User: The surface this minibinder covers is mostly helix, bordered by loops and a little strand, on a GNAT family N-acetyltransferase from the Parcubacteria group.

Target: MEEKMTVQVSRFTTQTLRISSWREGCEVGHAYLYIMTNDLHDAPFGLVEDVFVEDQYRNQGVGHELMIKLMSLSKQAGVYKLIATSRDDGTRQSVHDWYERLGFKKYGVEFRIDIK

Starting binder: MSAKEKLIEKIRKLVEHFPEESREKPLKRAEEAIERMKKADGDELMEIVANLLSFLTSFAGEEAAKKGNEEAKETLRKVGDAAVKVIQFALKNN

Co-folded model of the target and the binder:
Amino acid sequence: MEEKMTVQVSRFTTQTLRISSWREGCEVGHAYLYIMTNDLHDAPFGLVEDVFVEDQYRNQGVGHELMIKLMSLSKQAGVYKLIATSRDDGTRQSVHDWYERLGFKKYGVEFRIDIK
Amino acid sequence: MSAKEKLIEKIRKLVEHFPEESREKPLKRAEEAIERMKKADGDELMEIVANLLSFLTSFAGEEAAKKGNEEAKETLRKVGDAAVKVIQFALKNN
């Protein structure tokens, strides 16, 4: 028999939730929650992406509304941690402050490579 | 005091941030939610709390946008800050 040295791939599914806020029949903000699962943890983790509020609705509680619902959904999904990312180039301090007020802590560093 | 009783107390304190003239609807919705909370646990309790806090924040935001005065803007700030503290407490204790 020949020697067996292989790399194998196992696949897992994720769930993506889009949370939206509406005023007078128009969407005024949204956020995405990814529910990530693998076989090393009994529970998934959550990743927050693309939190957006229309300019004219900023400072009217829309961001809080979205994140409160997102946190509740994260709890319902049984996540053991919730991650939010933001670039650390000095242009996003107000976003970083906002996440800290929501209870996030600066924890690690994001590394990015662009694939095409 | 149980975690649920503390949560109810925090919600009632949150409603007190609304000026008396705009408190009727927030108070009614909060008390209705509180009655449902008494009969709920786990995911159902979390959903009731999150929905109430989202409503209260939205109501304060609509008042701030409609009135545009500093009192309404300050109410939104206080309600928003309190709502975050309430949901954080609920996440830790439920």

How does the binder sit there?

Reply: Its helices 3 and 4 lie across the target's I68 and L102, with charged residues such as R23 and K69 around them. All structures and binding effects here are inferred by computation, not observed. Each candidate is compared with the baseline, the leading design at that point.

User: Compared with the starting binder, is the candidate with E47N and A65I predicted to bind better?

Reply: No, predicted binding declines. On helix 3, E47 only grazes the target's S72 and Q76, and A65 grazes Q60. The edited binder has no reliable modelled placement, so neither edit can be singled out.

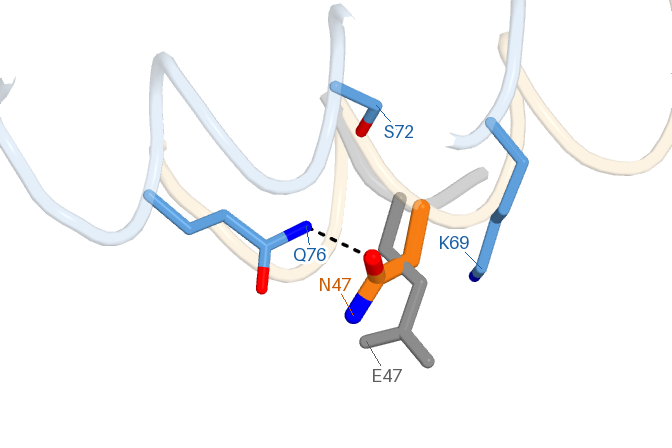
E47N beside the target's K69, S72 and Q76, with the old side chain gray, the new one orange and target residues blue. Only one of the repeated predictions is pictured each time, with dashes for its possible hydrogen bonds; the text follows the consensus of the predictions, so the two can differ.

User: Any binding penalty from L53I?

Reply: Yes, a penalty is predicted. L53 on helix 3 rests against the target's I68, and with isoleucine the binding arrangement becomes uncertain. The two are equally large, so this spot may depend on leucine's shape.

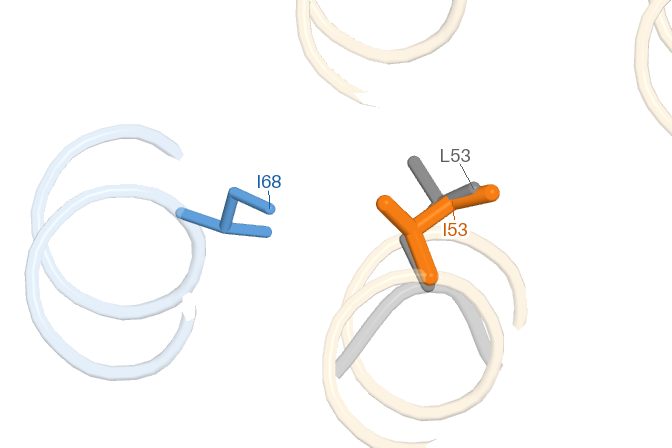
L53I beside the target's I68.

User: Is the candidate with N51H and Q88E worth synthesizing for tighter binding?

Reply: No, it is expected to bind far worse. N51 on helix 3 hydrogen-bonds to the target's K69, and Q88 on helix 4 to the backbone of L102. Either might be missed, but the candidate cannot be placed reliably enough to tell.

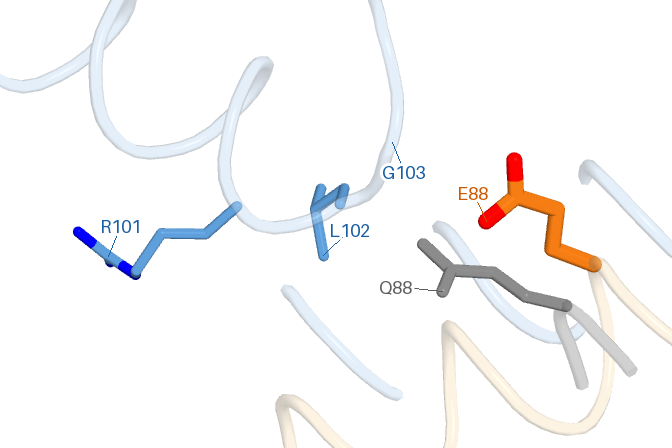
Q88E beside the target's R101, L102 and G103.

User: Is G80E expected to increase affinity?

Reply: Yes, a large increase is expected. G80 on helix 4 hardly reaches the target's H64. Glutamate lies against that histidine, hydrogen-bonds to it and forms a salt bridge with R101. Filling the gap while pairing charges apparently outweighs the loss of binder S58's hydrogen bond to target E65. This candidate becomes the baseline.

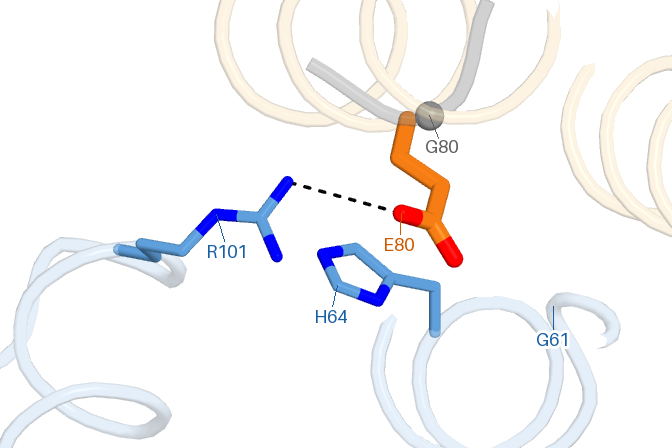
G80E beside the target's G61, H64 and R101.

User: Does E47Q improve on that baseline?

Reply: No, predicted binding is on a par, so the edit is dropped. Glutamate and glutamine both merely brush the target's K69, S72 and Q76, suggesting the charge does little here. Elsewhere, binder R77 nears the similarly positive target R101, and E80 loses its hydrogen bond to H64.

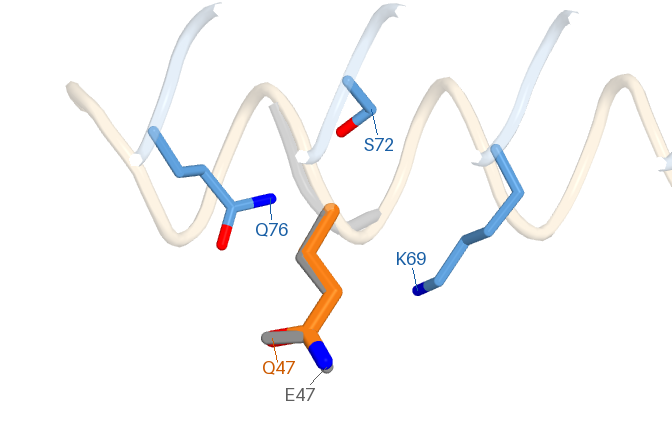
E47Q beside the target's K69, S72 and Q76.

User: Does L53F carry a binding penalty?

Reply: Yes, a large one in the prediction. Phenylalanine keeps little of leucine's contact with the target's I68. Binder A83 and I87 gain packing, but D43 leaves target Q76, and hydrogen bonds from S54 to E65 and L91 to K75 disappear. The ring may shift the whole interface, again pointing to shape.

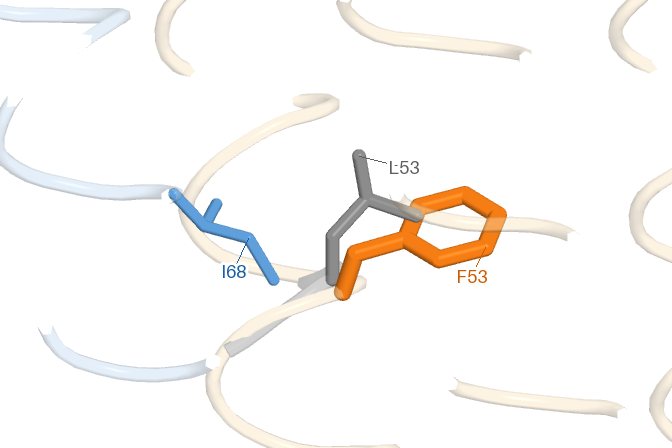
L53F beside the target's I68.

User: Would D43H with N51Y be worth making?

Reply: No, it is predicted to bind worse. On helix 3, histidine keeps D43's contact with the target's Q76, while tyrosine gives up N51's hydrogen bond to K69 and finds no lasting partner. E80's hydrogen bond to H64 also goes. Position 51 is the likelier cause, though it is not tested alone.

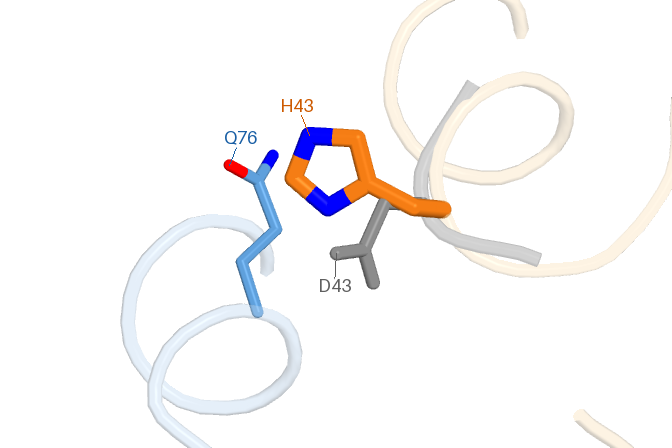
D43H beside the target's Q76.

User: Should S54K raise affinity?

Reply: No, a large decrease is expected. In this baseline, S54 on helix 3 touches the target's E65 and hydrogen-bonds to its backbone. Lysine keeps the touch but loses that bond, and E80's bond to H64 goes too. No salt bridge with E65 appears, and the long side chain may simply lack room.

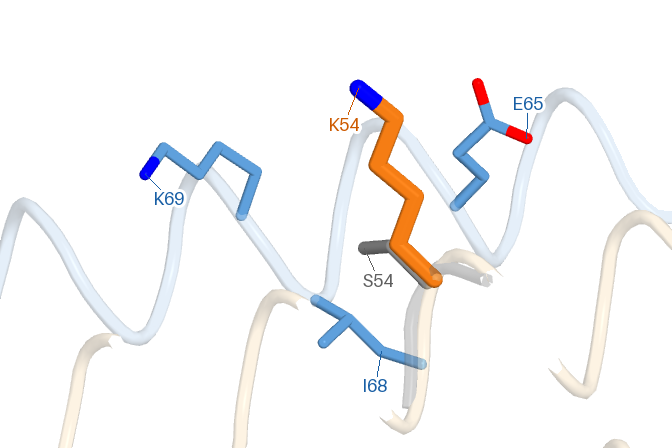
S54K beside the target's E65, I68 and K69.

User: Against the baseline, does R77Y improve binding?

Reply: Yes, predicted binding improves, and the edit joins G80E in the baseline. R77 on helix 4 only skims the target's R101, whereas tyrosine settles against it. A neutral ring plausibly suits that arginine better than another positive charge. E80's hydrogen bond to H64 is lost here too, so it seems dispensable.

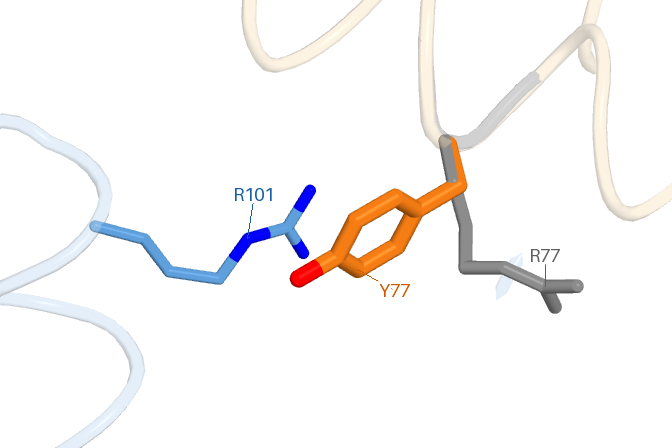
R77Y beside the target's R101.

User: Is there a binding penalty for Q88R?

Reply: None is predicted, and no bonus either. Glutamine's hydrogen bond to the backbone of target L102 gives way to arginine lying against neighbouring G103. The exchange looks even, and the baseline keeps Q88.

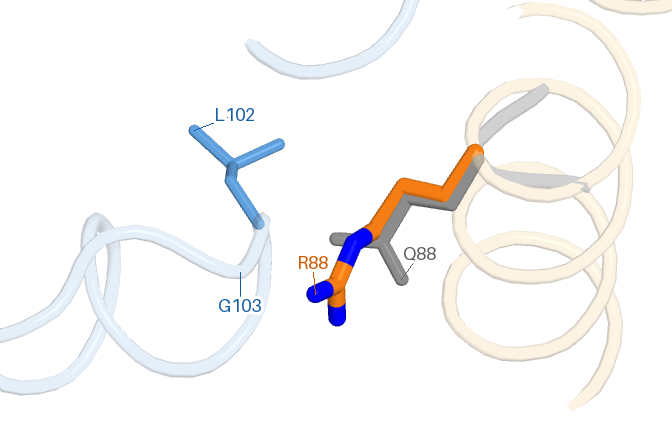
Q88R beside the target's L102 and G103.

User: Is the binder's G61Y worth synthesizing?

Reply: No, it is predicted to bind far worse. This helix 3 glycine lightly touches the target's loop at Q60 and the target's own G61. With tyrosine, no dependable arrangement emerges, perhaps because a ring cannot fit so near the loop.

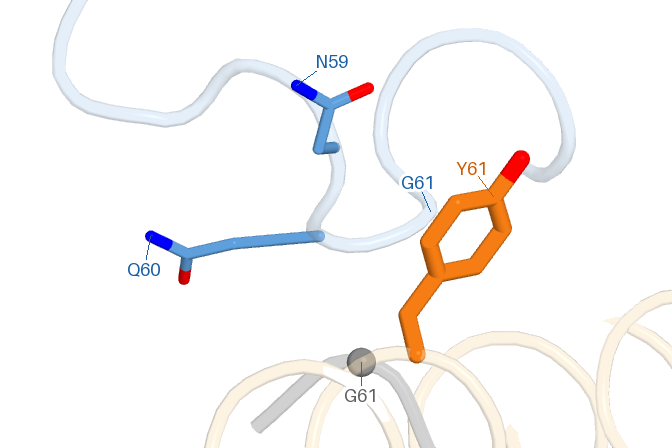
Binder edit G61Y beside the target's N59, Q60 and G61.

User: Are E47D and L91I together expected to increase affinity?

Reply: Yes, an increase is expected, and both enter the baseline. Where E47 made only glancing contact, the shorter aspartate forms a salt bridge with the target's K69 and a hydrogen bond to Q76. On helix 4, I91 preserves leucine's packing against M71 and K75 and its backbone hydrogen bond to K75. Binder Y77 also gains a backbone hydrogen bond to R101. The contacts point toward D47, but neither edit is isolated.

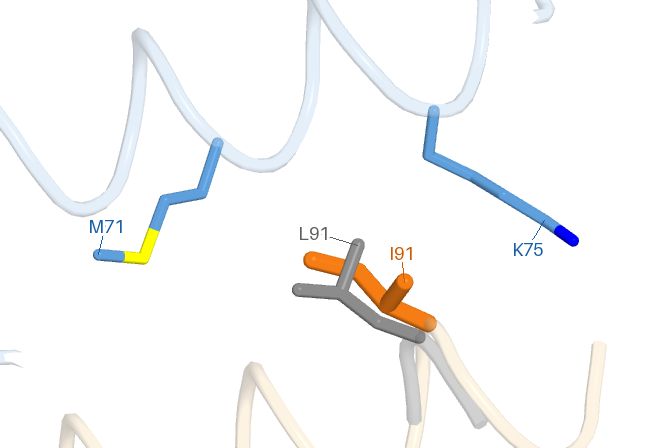
L91I beside the target's M71 and K75.

User: Is D47Y predicted to bind better than this baseline?

Reply: No, computed binding declines. Tyrosine loses aspartate's links to the target's K69 and Q76 and makes no stable contact in return. That supports a short acidic side chain here.

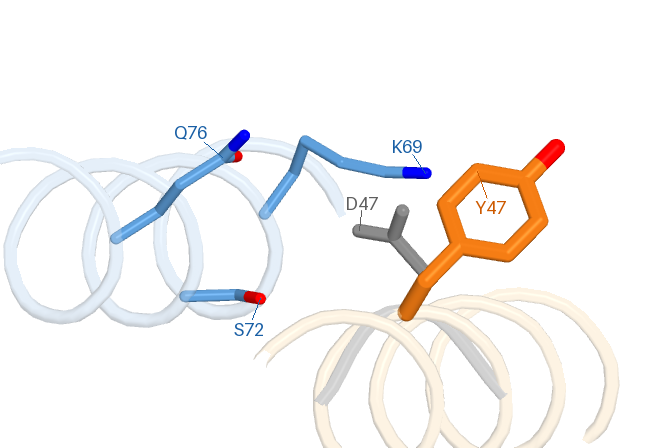
D47Y beside the target's K69, S72 and Q76.

User: Any binding penalty from M46D with A50S?

Reply: None in the prediction, nor any bonus, so neither is kept. On helix 3, M46 lies against the target's S72 and K75. Aspartate trades S72 for Q76 and forms a salt bridge with K75. A50 scarcely meets I68 and S72, while serine hydrogen-bonds to K69. Those gains may be offset as binder I87 leaves I68 and I91 loses its backbone bond to K75.

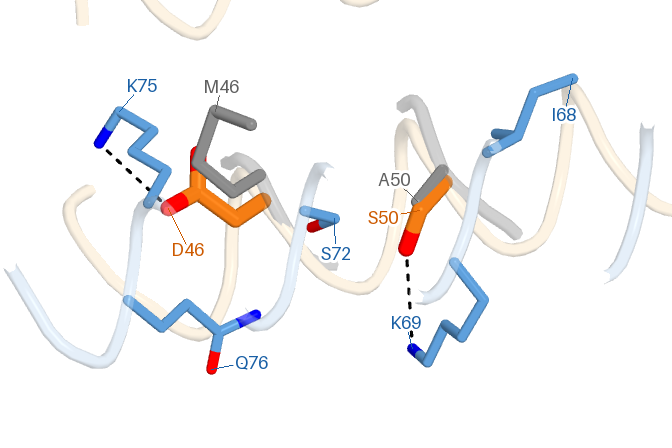
M46D and A50S beside the target's I68, K69, S72, K75 and Q76.

User: Is E80N worth making for tighter binding?

Reply: No, it is expected to bind far worse. Asparagine still meets the target's H64, but being shorter and neutral, it loses the salt bridge to R101. Helix 3 gains contacts with H64 and E65, while binder T57 leaves target G61. Touching H64 seems insufficient without the charge pair.

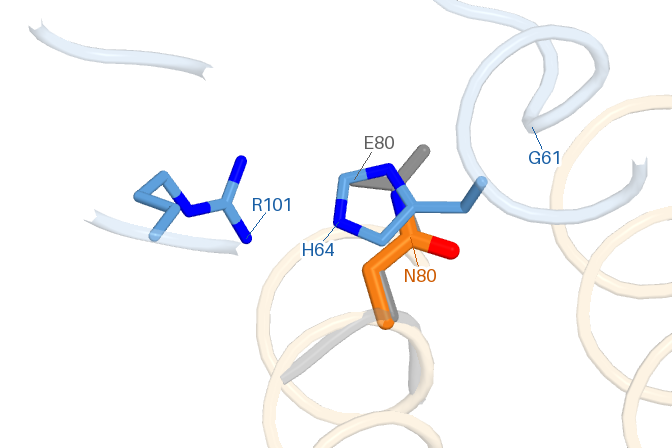
E80N beside the target's G61, H64 and R101.

User: Should Y77K with I91Y increase affinity?

Reply: No, a decrease is expected. Lysine replaces Y77's packing and backbone hydrogen bond with a positive charge near the target's positive R101. Y91 keeps isoleucine's contacts with K75 but loses M71. Either change could contribute.

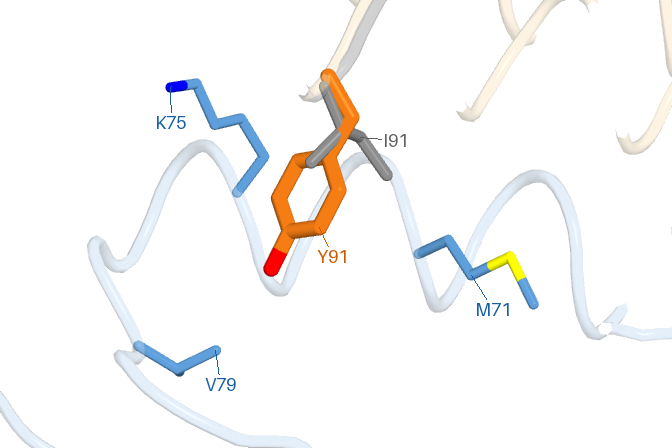
I91Y beside the target's M71, K75 and V79.

User: Does S54G improve binding over the baseline?

Reply: No, predicted binding is about level, so serine stays. In this baseline S54 only brushes the target's E65 and I68, and glycine still brushes E65. Binder S58 regains its hydrogen bond to E65, while T57 leaves target G61. Alongside S54K, this suggests that smallness matters more than serine's hydroxyl.

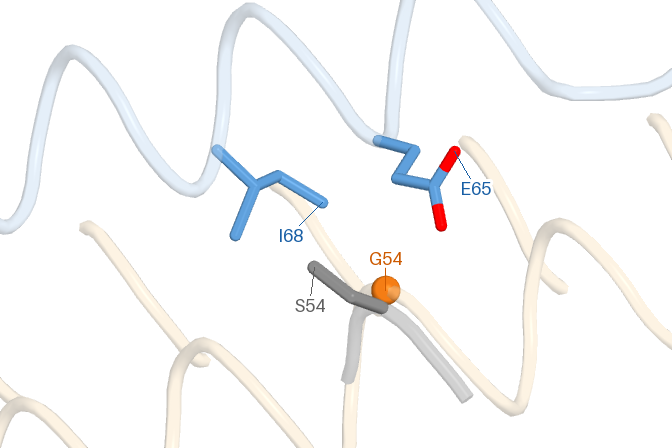
S54G beside the target's E65 and I68.

User: Which design comes out best overall?

Reply: The one carrying E47D, R77Y, G80E and L91I. It is predicted to bind far better than the start, with a confidently modelled interface.

Final binder: MSAKEKLIEKIRKLVEHFPEESREKPLKRAEEAIERMKKADGDELMDIVANLLSFLTSFAGEEAAKKGNEEAKETLYKVEDAAVKVIQFAIKNN

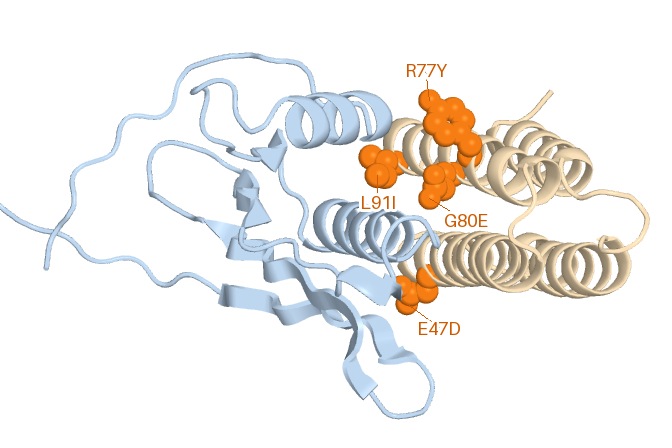
The final complex, with the target pale blue, the binder pale orange and side chains that differ from the start as orange spheres.

User: What does this target want from a binder?

Reply: The predictions favor hydrophobic contacts of the right shape, bordered by acids that reach the target's positive residues. Binder L53 and I87 cover I68, V84 covers L102, and I91 meets M71 and K75. At position 53, leucine does better than isoleucine or phenylalanine.

The target's R101 is best served by glutamate at binder position 80 and tyrosine at 77, with D81 adding a salt bridge. Aspartate at 47 pairs with K69 and Q76, and E62 pairs with R23, although E62 and D81 are never varied. Position 88 accepts glutamine or arginine.

The predictions argue for keeping binder positions 54 and 61 small, and against a ring at 47 or 53, a positive charge at 77, or a short neutral replacement for E80. Replacing N51 also looks risky, though that evidence comes only from paired edits.